Side-chain changes in a minibinder against Plav_3612

The target is the putative NADH dehydrogenase/NAD(P)H nitroreductase Plav_3612 from Parvibaculum lavamentivorans: MSGKLGDDALDILFRDARTHNGWKAEPVSDETLRALYDLMKWGPTSANCSPARIIFVKSKEAKEKLAPALSEGNLKKTMAAPVTAIIGYDVEFYERLPELFPHDPTAKNWFNWSKEWAEQTAFRNGSLQGAYFMIAARSLGLDCGPMSGFDMRKVDDAFFAGTTVKVNFLCNIGHGDPSALFARSPRLSFEDACKII

The starting design is a 93-residue minibinder: SNNERFLFEARVLIFDFMGKLHNRIESSPDGLFTAEDEKKINALFASVAALKKEIGSDRFSDEDLERMRELMIQFFRDKDWSALYELMGMLIP

The target site includes helical residues Thr106, Asn109, Trp110, Phe111, Glu116, Trp117 and Gln120, and loop residues His103, Asp104, Pro105, Trp113 and Ser114. Residues numbered above 100 are the target's; others are the binder's unless stated. All structures and binding effects here are computed predictions, not measurements. Each design is made from and compared with the current lead, initially the starting design.

Problem: Consider Gly19Val/Trp81Asn/Ile92Tyr. Gly19 (helix 1) grazes Trp113, Trp81 (helix 4) lies against Glu116, Trp117 and Gln120, and loop residue Ile92 meets Trp110 and Phe111. Does predicted binding rise, fall or hold?

Solution: It falls sharply, and no reliable pose emerges. Losing Trp81's broad ring may contribute, though no change is isolated.

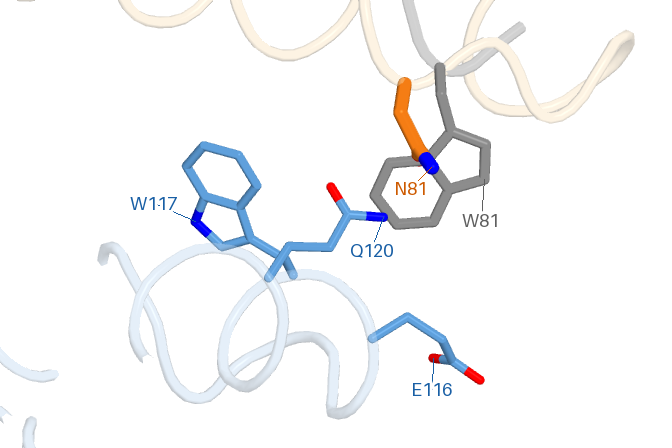
Trp81Asn near target Glu116, Trp117 and Gln120, with the old side chain gray, the new orange and target residues blue. Throughout, dashed lines are the polar contacts of just the one model drawn; a bond that most other predictions lack is treated as absent in the text.

Problem: In helix 4, Leu84 touches Trp113 and Trp117, while Tyr85 touches Trp117 and hydrogen-bonds to Gln120. Could Leu84Asn/Tyr85Ile give a tighter hold?

Solution: No, the predicted hold is far looser. The binder's placement becomes uncertain, perhaps because polar asparagine suits the tryptophans poorly.

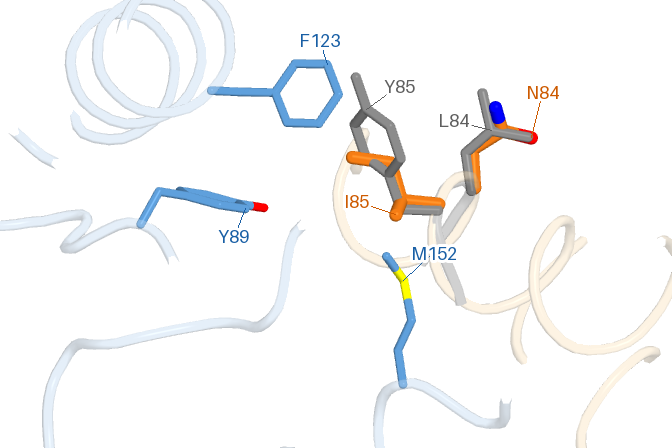
Leu84Asn/Tyr85Ile with target Tyr89, Phe123 and Met152, the old binder overlaid on the new pose.

Problem: Gly19 grazes Trp113, His22 (helix 1) meets Trp113 and Ser114, Lys52 (helix 2) lacks steady contact, and terminal Pro93 touches Trp110. What does Gly19Ala/His22Asn/Lys52Arg/Pro93Ile do to affinity?

Solution: Predicted affinity stays about the same. Ala19 rests on Trp113 and Asn22 hydrogen-bonds to its backbone, but Ile93 leaves Trp110 and Tyr85 trades Trp117 and Gln120 for Arg124. Gains and losses may cancel.

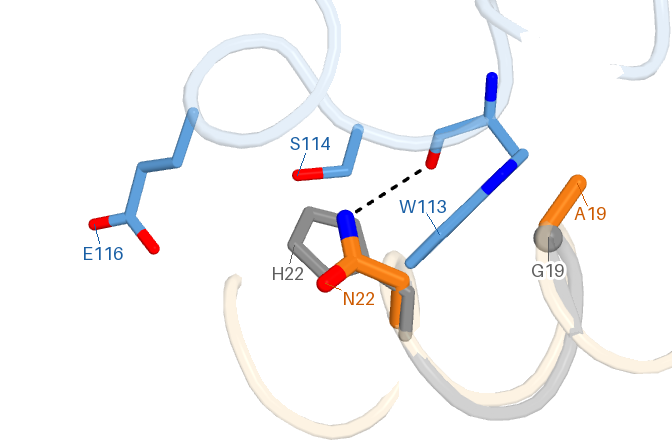
Gly19Ala/His22Asn near target Trp113, Ser114 and Glu116.

Problem: Consider Phe8Arg/Tyr85Asn. Phe8 (helix 1) lies against Asp104, and Tyr85 engages Trp117 and Gln120. Is binding raised, lowered or preserved?

Solution: Predicted binding rises slightly, making this the current lead. Both new side chains only skim the target, although arginine plausibly suits acidic Asp104 better than phenylalanine does.

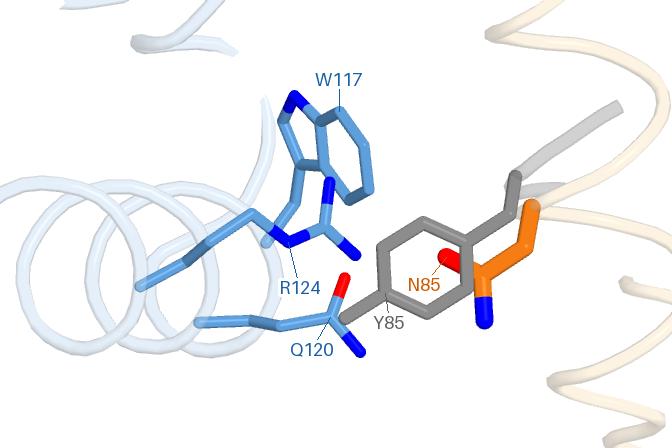
Tyr85Asn near target Trp117, Gln120 and Arg124.

Problem: His22 now touches Ser114, and Trp81 touches Glu116 and Trp117. Could His22Trp/Trp81Met tighten the hold?

Solution: No, the modeled hold loosens. Trp22 reaches Glu116, but Met81 misses Trp117, and helix 1 loses contacts with Trp110 and Thr106. Extra bulk at 22 or the missing ring at 81 could be responsible.

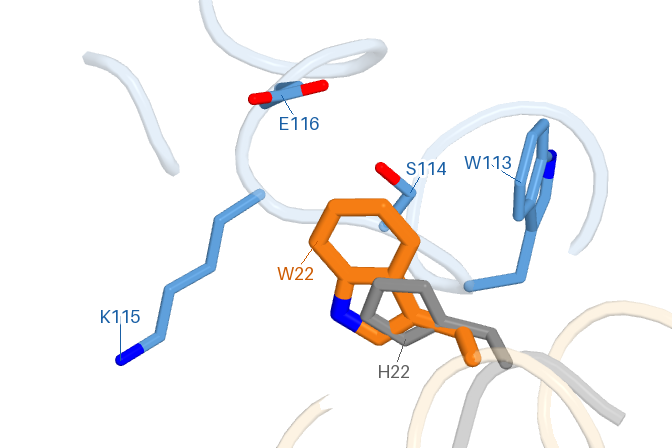
His22Trp near target Trp113, Ser114, Lys115 and Glu116.

Problem: Met18 (helix 1) contacts Trp113, and Leu84 spans Trp113 and Trp117. Say what Met18Ile/Leu84Met does to affinity.

Solution: It leaves expected affinity roughly unchanged. Both keep Trp113; Met84 loses Trp117, while His22 and Trp81 gain hydrogen bonds. These similarly sized hydrophobic replacements seem tolerated together.

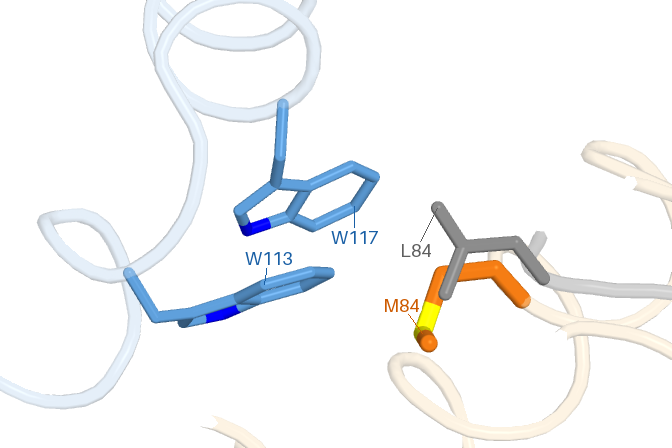
Leu84Met near target Trp113 and Trp117.

Problem: Consider Met18Val/Leu84Tyr/Met88Leu. Met18 meets Trp113, Met88 (helix 4) meets Trp117, and Leu84 meets both. Does binding rise, fall or hold?

Solution: Computed binding falls steeply, with no dependable pose. Tyrosine may crowd the tryptophans, while the shorter replacements may leave gaps.

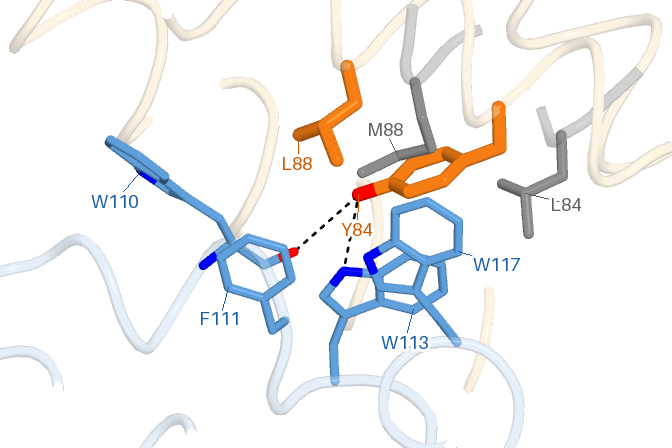
Leu84Tyr/Met88Leu near target Trp110, Phe111, Trp113 and Trp117.

Problem: Val12 (helix 1) touches Thr106 and Leu84 touches Trp113 and Trp117; Ser27 (helix 1) and Arg59 (loop) lack steady contacts. Could Val12Leu/Ser27Ala/Arg59Met/Leu84Met strengthen the grip?

Solution: No, a looser grip is predicted. Leu12 and Met84 keep those partners and Arg11 gains a salt bridge to Asp104, but His22, Phe75 and Ile92 lose contacts. The larger Leu12 may shift the binder.

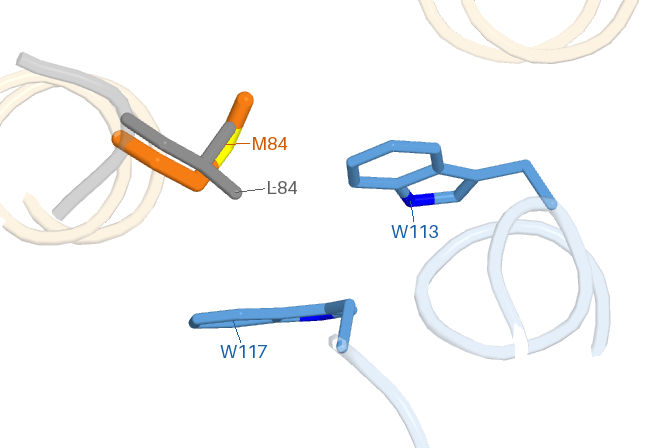
Leu84Met beside target Trp113 and Trp117.

Problem: Gly19 grazes Trp113, His22 meets Ser114, and Phe75 (helix 3) rests on Trp113. What does Gly19Tyr/His22Phe/Phe75Leu do to affinity?

Solution: It lowers predicted affinity. Tyr19 and Leu75 contact Trp113, but Phe22 only brushes the target and Trp81 loses Trp117. Large rings on helix 1 may disturb the fit.

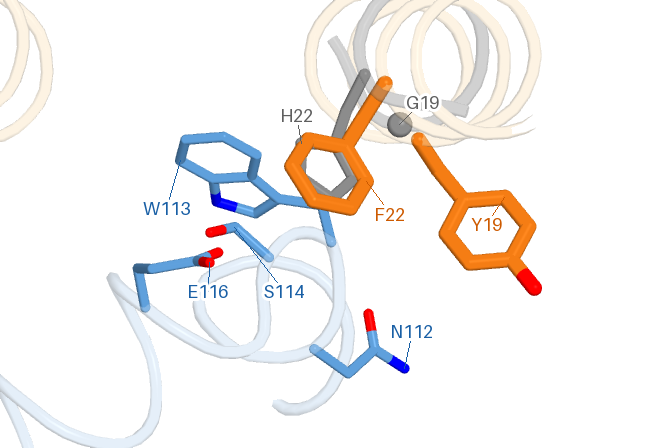
Gly19Tyr/His22Phe near target Asn112, Trp113, Ser114 and Glu116.

Problem: Consider Arg5Glu/Phe6Tyr/Gly19Ala/His22Asn, all in helix 1. Arg5 and Phe6 lack steady contacts, Gly19 grazes Trp113, and His22 meets Ser114. Is binding raised, lowered or preserved?

Solution: Predicted binding rises, and this becomes the current lead. Ala19 nestles against Trp113 and Asn22 hydrogen-bonds to its backbone. This pair, earlier part of a neutral design, may help now because Pro93 remains, though Glu5 and Tyr6 could contribute without direct contact.

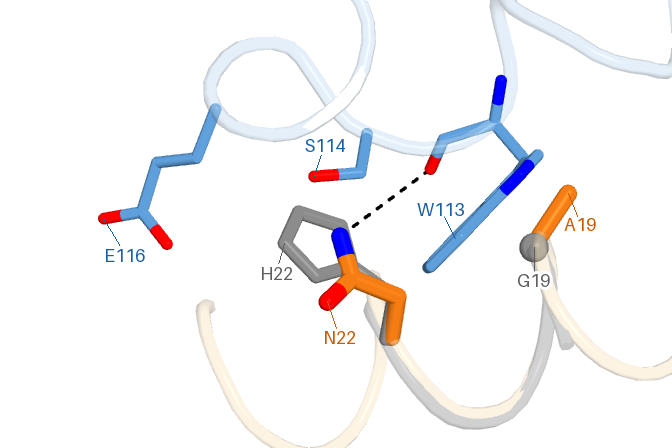
Gly19Ala/His22Asn beside target Trp113, Ser114 and Glu116.

Problem: Arg11 (helix 1) lies against Trp110, and Ile92 against Trp110 and Phe111. Could Arg11Lys/Ile92Gly tighten the hold?

Solution: No, the modeled hold is much looser. Lys11 still reaches Trp110, but Gly92 makes no lasting contact, suggesting that this aromatic patch needs hydrophobic cover.

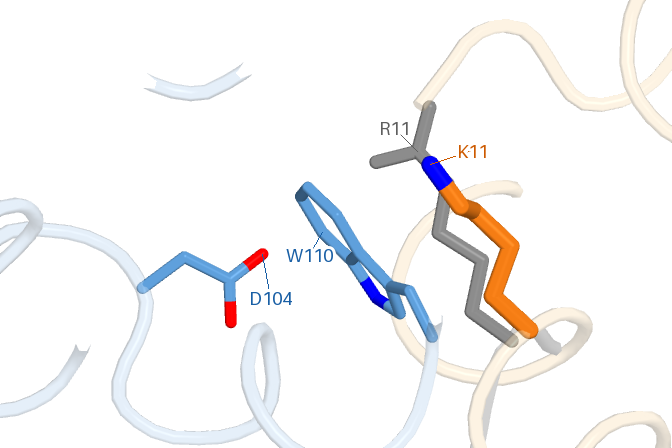
Arg11Lys near target Asp104 and Trp110.

Problem: Val12 touches Thr106, and Asn22 bonds to Trp113's backbone. Say what Val12Asp/Asn22Asp does to affinity.

Solution: It lowers expected affinity. Asp12 merely brushes Asn109, and Asp22 touches Ser114 but loses the hydrogen bond. Aspartate lacks asparagine's donor group and is probably repelled by nearby Glu116.

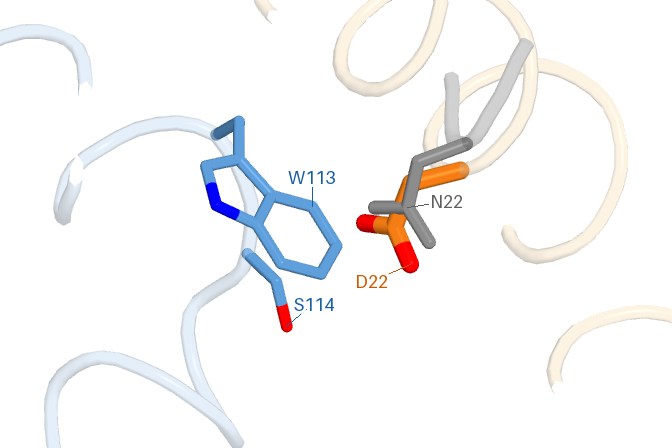
Asn22Asp near target Trp113 and Ser114.

Problem: Consider Arg11Asn/Ala19Phe/Pro93Trp. Arg11 and Pro93 contact Trp110, and Ala19 contacts Trp113. Does binding rise, fall or hold?

Solution: Predicted binding drops greatly, leaving no trustworthy pose. The new rings may not fit, and asparagine may be too short to cover Trp110.

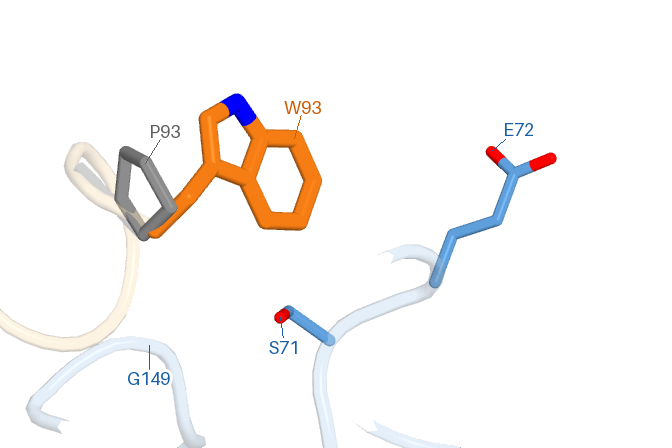
Pro93Trp with target Ser71, Glu72 and Gly149, the old binder overlaid on the new pose.

Problem: Val12 meets Thr106, Leu84 meets Trp113 and Trp117, and Pro93 meets Trp110. Could Val12Arg/Leu84Phe/Pro93Leu strengthen the grip?

Solution: No, the computed grip is far weaker, and the pose is unreliable. Every replacement is larger, so crowding is plausible.

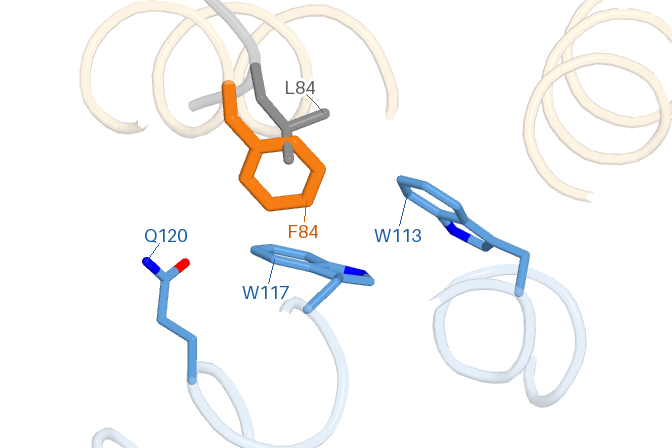
Leu84Phe near target Trp113, Trp117 and Gln120.

Problem: Ser47 (helix 2) lacks steady contact, and Asn85 skims Trp117 and Gln120. What does Ser47Glu/Asn85Tyr do to affinity?

Solution: Predicted affinity stays similar. Tyr85 regains its Trp117 contact and Gln120 hydrogen bond, which apparently add little, and the current lead stands.

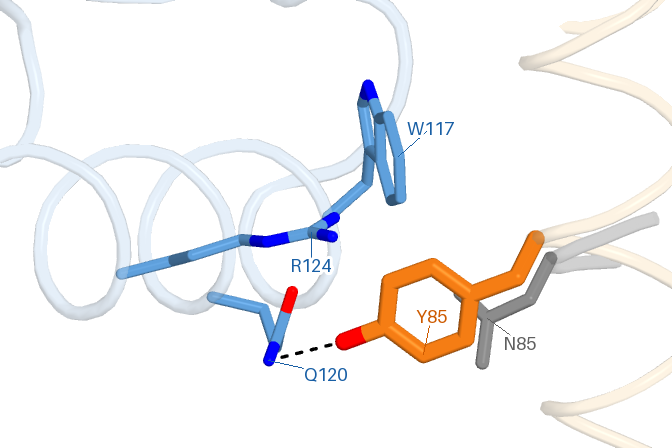
Asn85Tyr near target Trp117, Gln120 and Arg124.

Problem: Consider Lys40Gly/Asp58Lys/Phe75Tyr. Lys40 (helix 2) and Asp58 (loop) lack steady contacts, while Phe75 rests on Trp113. Is binding raised, lowered or preserved?

Solution: Modeled binding rises, making this the current lead. Tyr75 still rests on Trp113 and the others gain no partners, so the contacts do not explain the improvement.

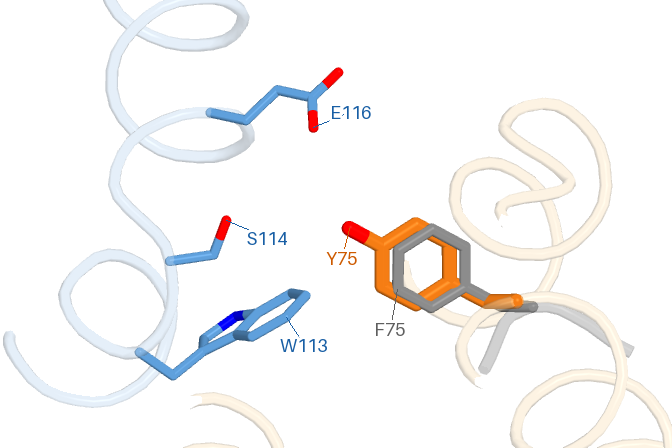
Phe75Tyr near target Trp113, Ser114 and Glu116.

Problem: Phe15 (helix 1) sits among Asn109, Trp110 and Trp113, and Asn85 skims Trp117 and Gln120. Could Phe15Trp/Asn85Gln tighten the hold?

Solution: No, a far looser hold is predicted. Trp15 keeps those partners and Gln85 brushes Trp117, but Arg11 loses Trp110 and Val12 loses Thr106. The bigger ring may lever helix 1 away.

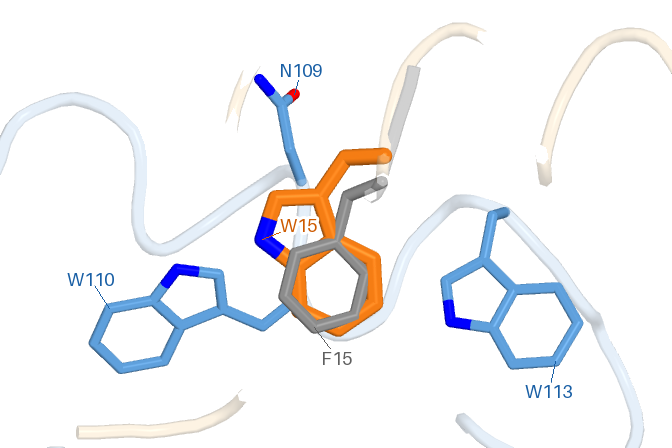
Phe15Trp near target Asn109, Trp110 and Trp113.

Problem: Ala19 touches Trp113 and Leu84 touches Trp113 and Trp117; Arg59 and Glu63 (helix 3) lack steady contacts. Say what Ala19Gly/Arg59Ile/Glu63Ala/Leu84Val does to affinity.

Solution: It lowers predicted affinity, despite a new hydrogen bond from Tyr75 to Glu116. Val84 retains both tryptophans, but Gly19 hardly reaches Trp113. The smaller residues probably fit less snugly.

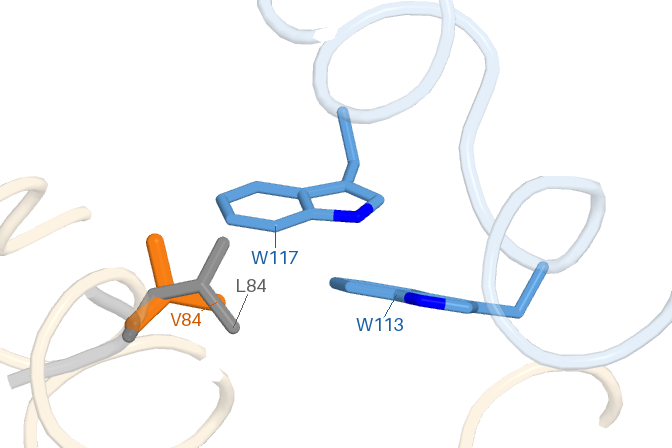
Leu84Val near target Trp113 and Trp117.

The best design overall carries Arg5Glu/Phe6Tyr/Phe8Arg/Gly19Ala/His22Asn/Lys40Gly/Asp58Lys/Phe75Tyr/Tyr85Asn: SNNEEYLREARVLIFDFMAKLNNRIESSPDGLFTAEDEKGINALFASVAALKKEIGSKRFSDEDLERMRELMIQYFRDKDWSALNELMGMLIP

It is predicted to bind far better than the start. Its interface, modeled with moderate confidence, includes a salt bridge from Arg8 to Asp104.

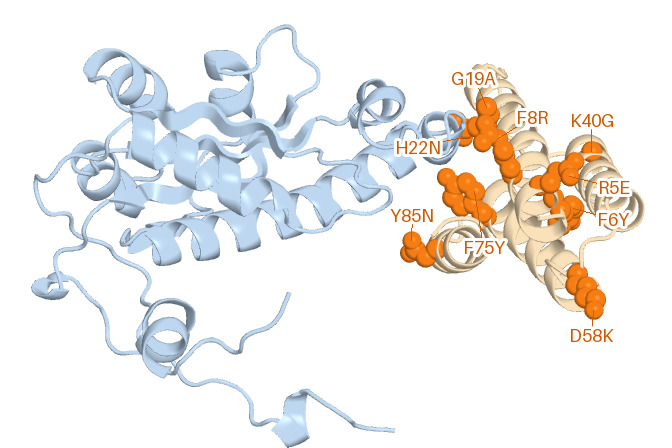
The final complex, with the target pale blue, the binder pale orange and side chains that differ from the start as orange spheres.

The predictions favor closely fitted hydrophobic cover for the target's tryptophans. Binder Phe15, Met18, Ala19, Tyr75, Phe76 and Leu84 surround Trp113; Trp81, Leu84 and Met88 cover Trp117; and Arg11, Phe15, Ile92 and Pro93 cover Trp110. Because changes come in groups, individual preferences are inferences: phenylalanine at 15, alanine at 19, a medium aliphatic chain at 84, a broad ring at 81 and a hydrophobic chain at 92. At the edges, the models favor arginine at 8 beside Asp104, compact valine at 12 against Thr106, and a small neutral hydrogen-bond donor at 22 for Trp113's backbone. They disfavor added bulk at 12 or 15, aromatic rings at 19 or 84, large rings or negative charge at 22, and stripping the side chains at 81 or 92.